User: The target is the Cd(II)/Pb(II)-responsive transcriptional regulator.

Target sequence: MKIGEISKSSLVPVETIRYYEKIGLLPKPDRDASGYRAYRNVHLDRLLFIKRCRNLDMAQDEIRELLRLSENPEADCQEVDALLARHLNHVRDRLTELANLEKNLQQLQKACSDAGTVQDCGILGGLSSELDDLHNTRSDHGNHVPGTHGPGKS

Starting minibinder: GPANADELLDQYERAADARGNDGSPLVDHFRRLVRMVRRDIAALRAGRADPAARDQLRSRARFAALYAYLLFGLNLPEALRIFEDEIRRH

The two are predicted to dock like this:
Amino acid sequence: MKIGEISKSSLVPVETIRYYEKIGLLPKPDRDASGYRAYRNVHLDRLLFIKRCRNLDMAQDEIRELLRLSENPEADCQEVDALLARHLNHVRDRLTELANLEKNLQQLQKACSDAGTVQDCGILGGLSSELDDLHNTRSDHGNHVPGTHGPGKS
Amino acid sequence: GPANADELLDQYERAADARGNDGSPLVDHFRRLVRMVRRDIAALRAGRADPAARDQLRSRARFAALYAYLLFGLNLPEALRIFEDEIRRH
């Protein structure tokens, strides 16, 4: 398979496939007789594996460790269990963040519905007070919404 | 989908067998894990699973379900529910 074909088969963009090669998550393919990269079913299987790991919100280092353990038939089941436990704790933290976000959005929806305008919205008034507190503490590096893309979590 | 743990494990073996002998350590490891889960369930059903053996079964079954999803795209939440129902039943 050429890179366009494996991209179509995996539904992984070409640039992402190249990135996985660059960082060593995907093994470099052999070259065919014409000098083109020849991706095989083992590459497709690895891409689908990585994609599914990412669908479970697994970080790159968790994916590397899981691959390492899976390639070692002597790997201790307790190492695998520890990896799963750490990932489950991460997922639980994210669920708590999303539950808090849902609660805040429901309060905003309710207050704004009762008020009829943005200026009359009690939740936005409360958020303005919280933003003033954050501004006074100079926590600019921490300006991210819980459960959204942030620099400290991948 | 599978209605019970036996059907689920049969599905897992079929998925691994369809991959053939491509030499994948991931699939070979998965096959071994499935065999261990079958033995753990047999012991559980026979009343021969103390609390440590039950914890080990729970751990191995979760990993088997995780690998089945990661390798073959098989339904992870369904598998976890089926295995937990089996453990709770005994």

All structures and binding outcomes here are computational estimates, and none has been measured.

What happens in the first trial, with the binder replacements F63→Y and L66→Q?

Expert: Predicted binding is reduced. In the binder's third helix, F63 and L66 both rest on target L84. Q66 keeps that contact, while Y63 trades it for target C77. Polar groups may suit this greasy patch poorly. The starting design remains the baseline.

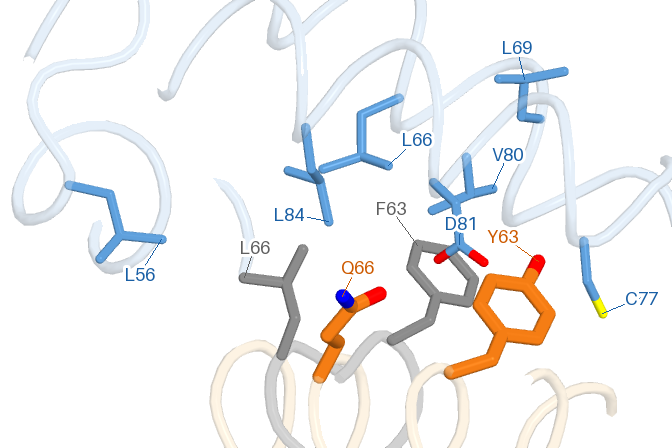
F63→Y and L66→Q near target C77, V80 and L84, with old side chains gray, new ones orange and target residues blue. Each close-up shows one of several predicted models, with close polar atoms joined by dashes; the text follows the consensus of the predictions, so the two can differ.

User: What about L26→I, S59→V and L71→K?

Expert: Predicted affinity falls, so these are dropped. The pose shifts, with I26 still on target S70 and V59 making no steady contact. K71 loses leucine's packing on target F49 and its backbone hydrogen bond to target R52, where another positive charge may be unwelcome.

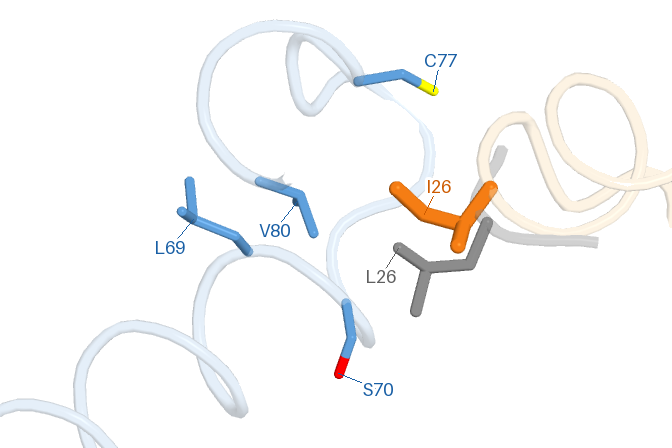
L26→I near target S70 and V80, with the old binder laid onto the new pose.

User: And V27→I with H29→Q, in the second helix?

Expert: Predicted binding is improved, and both enter the baseline. Position 27 has no steady contact before or after. H29 only grazes target S70, whereas Q29 hydrogen-bonds to the target's N72 backbone and lies against its P73. A flexible amide plausibly suits that loop, though neither replacement is tested alone.

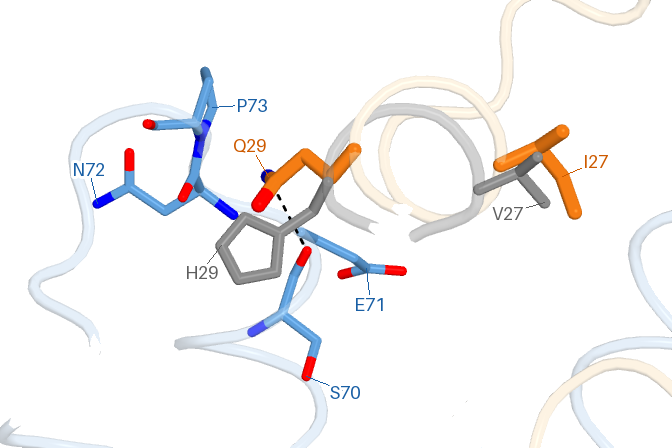
H29→Q and V27→I, with target S70, E71, N72 and P73.

User: How do L66→D, Y69→D and L70→Q fare?

Expert: The binder is far less likely to bind, by the model, which finds no reliable placement for it. In the baseline, L66 covers target L84, Y69 covers target R52 and L56, and L70 covers target F49, R52 and C53. Charged and polar replacements probably strip away essential hydrophobic packing.

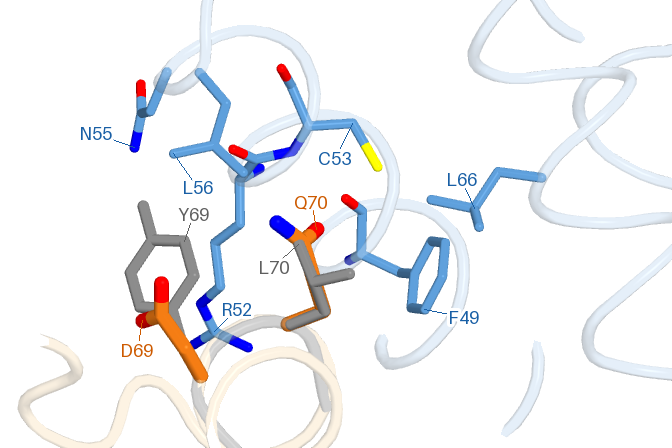
L70→Q and Y69→D, laid onto the earlier pose beside target F49, R52, C53 and L56.

User: What do F72→E and G73→Q do?

Expert: They are expected to hurt badly. Position 72 only brushes target R52 either way, so glutamate gains no salt bridge. Q73 packs against that arginine, but binder Y69 loses its contact there. Replacing glycine may strain the turn after the third helix.

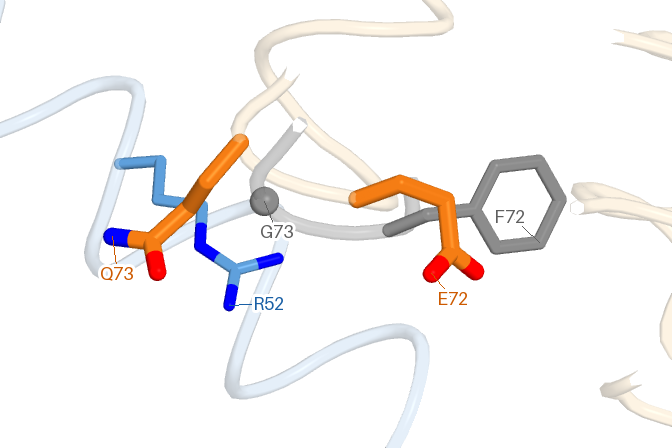
G73→Q and F72→E beside target R52.

User: And L26→K with F72→I?

Expert: Predicted affinity falls sharply. I72, like phenylalanine, hardly meets target R52. L26 packs on target S70 and E71; K26 keeps the former and forms a salt bridge with the latter. However, binder P25 and Q29 lose packing, and Y67 loses its hydrogen bond to target S70. The salt bridge apparently cannot compensate.

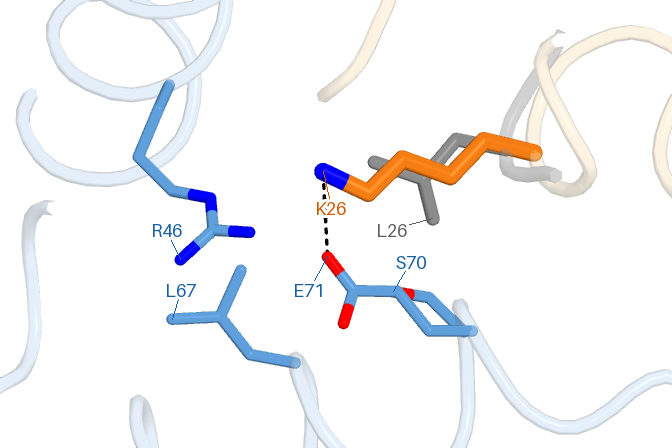
L26→K near target R46, L67, S70 and E71.

User: What comes of F63→M, L71→W and F72→S?

Expert: Predicted binding is essentially unchanged, so the baseline stays. In a shifted pose, M63 leaves target V80 for L84 and A85, while S72 stays peripheral. W71 retains target F49 and reaches the target's L66 and L84. Losses, including binder R19's salt bridge with target D45, may offset this wider hydrophobic coverage.

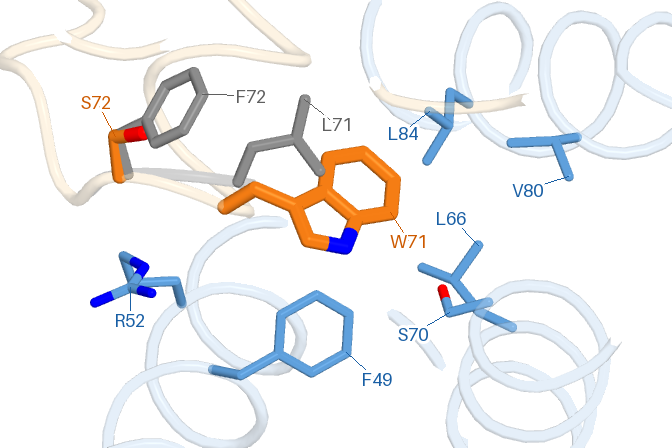
L71→W and F72→S near target F49, R52, L66 and L84, with the old binder laid onto the new pose.

User: How about L66→I, Y69→W and L70→F?

Expert: Predicted binding is greatly reduced, with no dependable pose. The original side chains cover target L84, L56 and the F49–C53 patch. All the replacements are hydrophobic, so added bulk or different branching may spoil the fit.

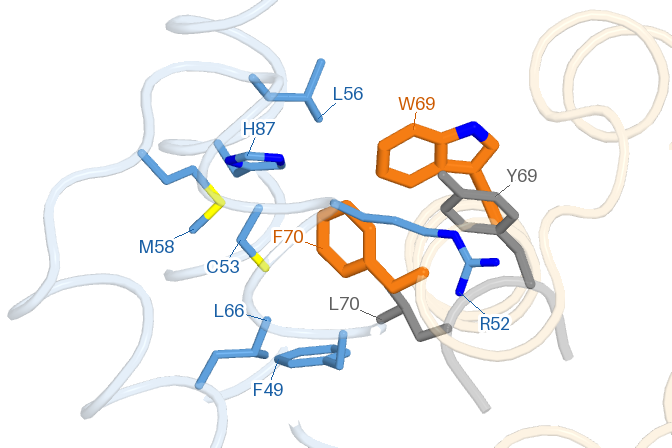
L70→F and Y69→W near target F49, R52, C53 and L56.

User: What about E7→D, R48→E and Y67→M?

Expert: These are expected to help, and all join the baseline. Positions 7 and 48 have no steady target contact, and M67 gives up tyrosine's hydrogen bond to target S70. Elsewhere, binder R62 gains a salt bridge with target D81, and binder R32 replaces Q29 against target P73. A slimmer residue at 67 might let the helices settle differently.

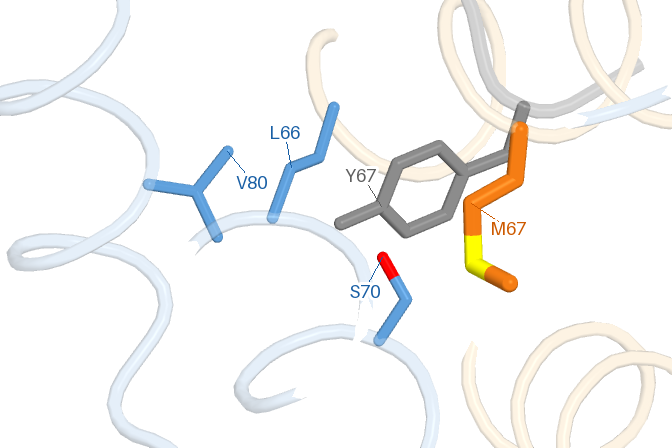
Y67→M near target L66, S70 and V80.

User: And D22→E with F63→G?

Expert: Predicted affinity drops steeply. The longer E22, in a binder loop, hydrogen-bonds to target N41, which aspartate only skims. But G63 loses phenylalanine's packing on target S70, C77 and V80, and binder R62's salt bridge disappears. Glycine probably leaves a gap and loosens the helix.

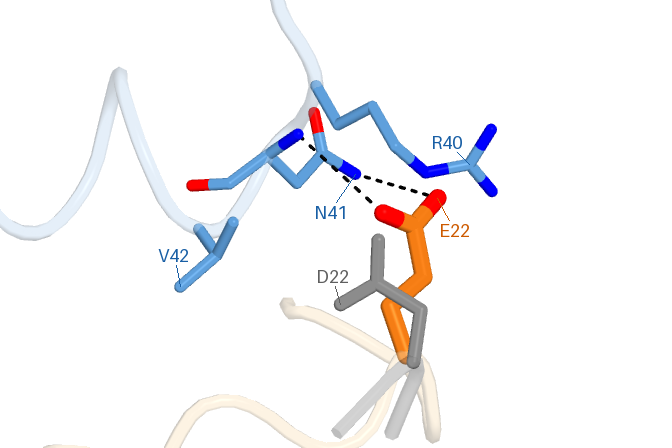
D22→E beside target R40, N41 and V42.

User: What follows from P25→S and R62→Y?

Expert: By the model, binding becomes much less likely. S25 largely loses proline's contact with target E71. Y62 reaches target L88 and R92 but gives up the salt bridge with target D81. Either loss could matter.

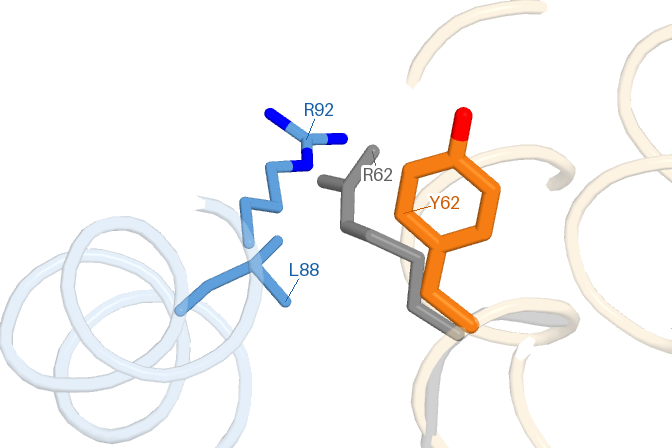
R62→Y near target L88 and R92, with the old binder laid onto the new pose.

User: And M67→H with Y69→F?

Expert: Predicted affinity holds about level, and the baseline is retained. H67 sits more firmly against target S70 than methionine does. F69 keeps tyrosine's packing on target R52 and L56, suggesting that the ring matters more than the hydroxyl.

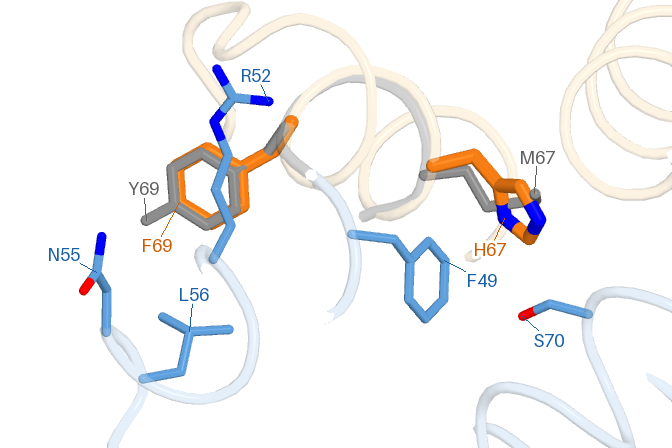
Y69→F and M67→H near target R52, L56 and S70.

User: What is the effect of F30→L and N75→D?

Expert: Predicted binding is improved, and both pass into the baseline. Neither position touches the target steadily, before or after. Binder M67 gains contact with target F49, and binder L71 with target D45. The effect may be indirect; the contacts do not reveal its cause.

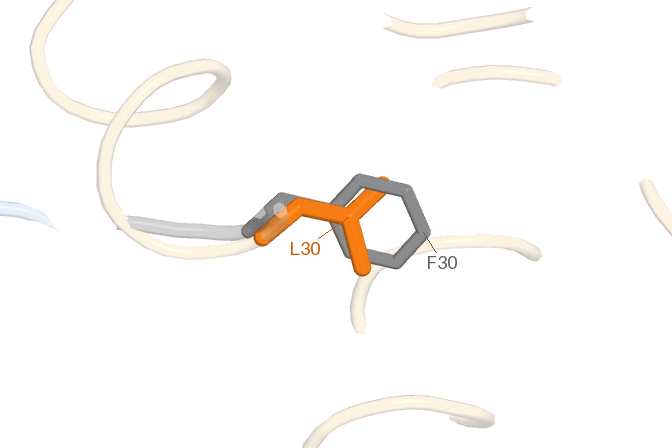
F30→L, with no target residue close enough to draw.

User: How do P25→H and R60→F compare?

Expert: They are expected to hurt. H25 and F60 keep their predecessors' contacts with target E71 and C77, respectively. Binder L71 loses target D45, but otherwise the contacts explain little.

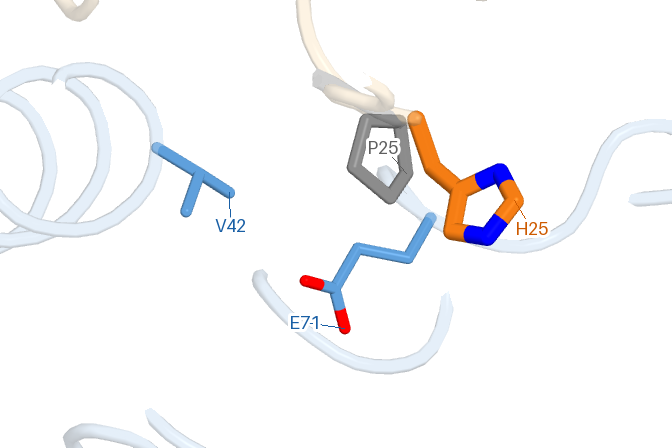
P25→H near target V42 and E71.

User: What about L26→I with F63→M?

Expert: Predicted binding is reduced. L26 now spans target R46, F49, L67, S70 and E71, whereas I26 keeps only F49 and E71. M63 holds target C77 and V80 but loses S70. The original shapes seem to fill this surface better.

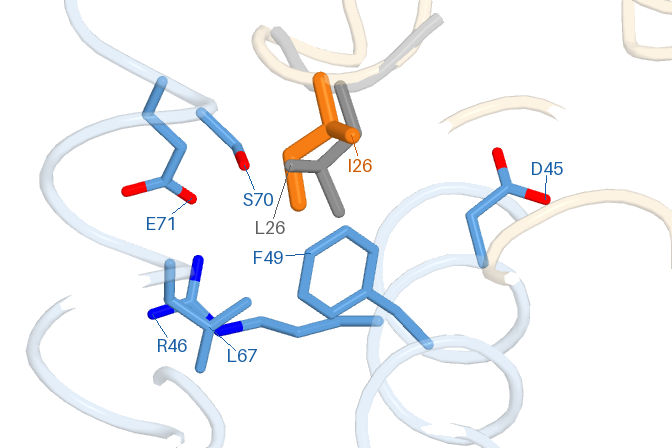
L26→I near target R46, F49, L67, S70 and E71.

User: And D22→S, R32→Y and Y69→E?

Expert: Predicted affinity falls. S22 loosens the contact with target N41, and Y32 loses arginine's packing on target P73. E69 leaves target L56 and scarcely reaches R52, so an opposite charge appears a poor substitute for a ring lying against that arginine.

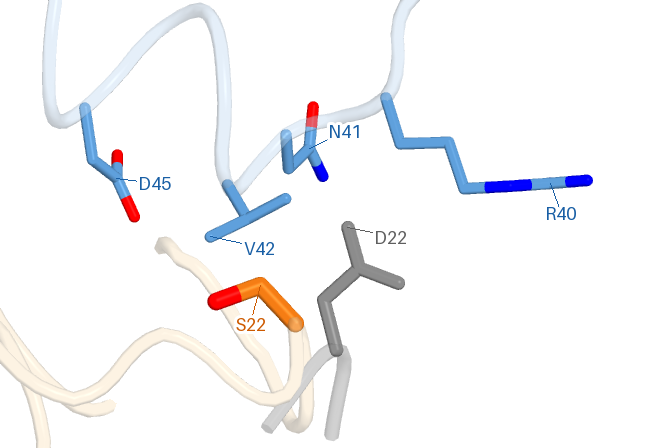
D22→S near target N41, V42 and D45.

User: Which design is best overall, and what does this target want?

Expert: The best carries E7→D, V27→I, H29→Q, F30→L, R48→E, Y67→M and N75→D. Its predicted binding is greatly improved over the start, with a confidently modelled interface.

Final sequence: GPANADDLLDQYERAADARGNDGSPLIDQLRRLVRMVRRDIAALRAGEADPAARDQLRSRARFAALMAYLLFGLDLPEALRIFEDEIRRH

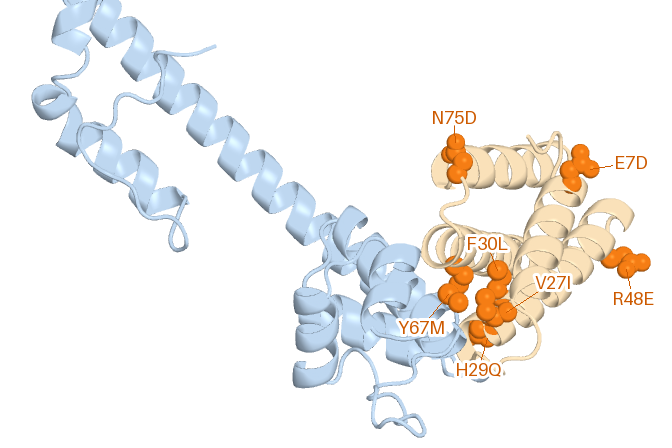
The final complex, with the target pale blue, the binder pale orange and side chains that differ from the start as orange spheres.

The predictions favor a closely fitted hydrophobic center, though grouped replacements leave individual contributions uncertain. Binder L26, M67, L70 and L71 gather around target F49. Binder F63 covers target S70, C77 and V80, and binder L66 meets the target's L66 and L84. Tyrosine or phenylalanine at binder position 69 suits target R52 and L56.

Around that center, they favor binder R19 and R62 pairing with target D45 and D81, binder Q29 bonding to the target's N72 backbone, and binder P25 and R32 resting on target E71 and P73.

They argue against charged or polar replacements at binder positions 26, 66 and 70, acids at 69, enlarging 69 and 70 together, and removing the side chain at 63. A new salt bridge or hydrogen bond is not expected to help when it comes at the cost of central packing.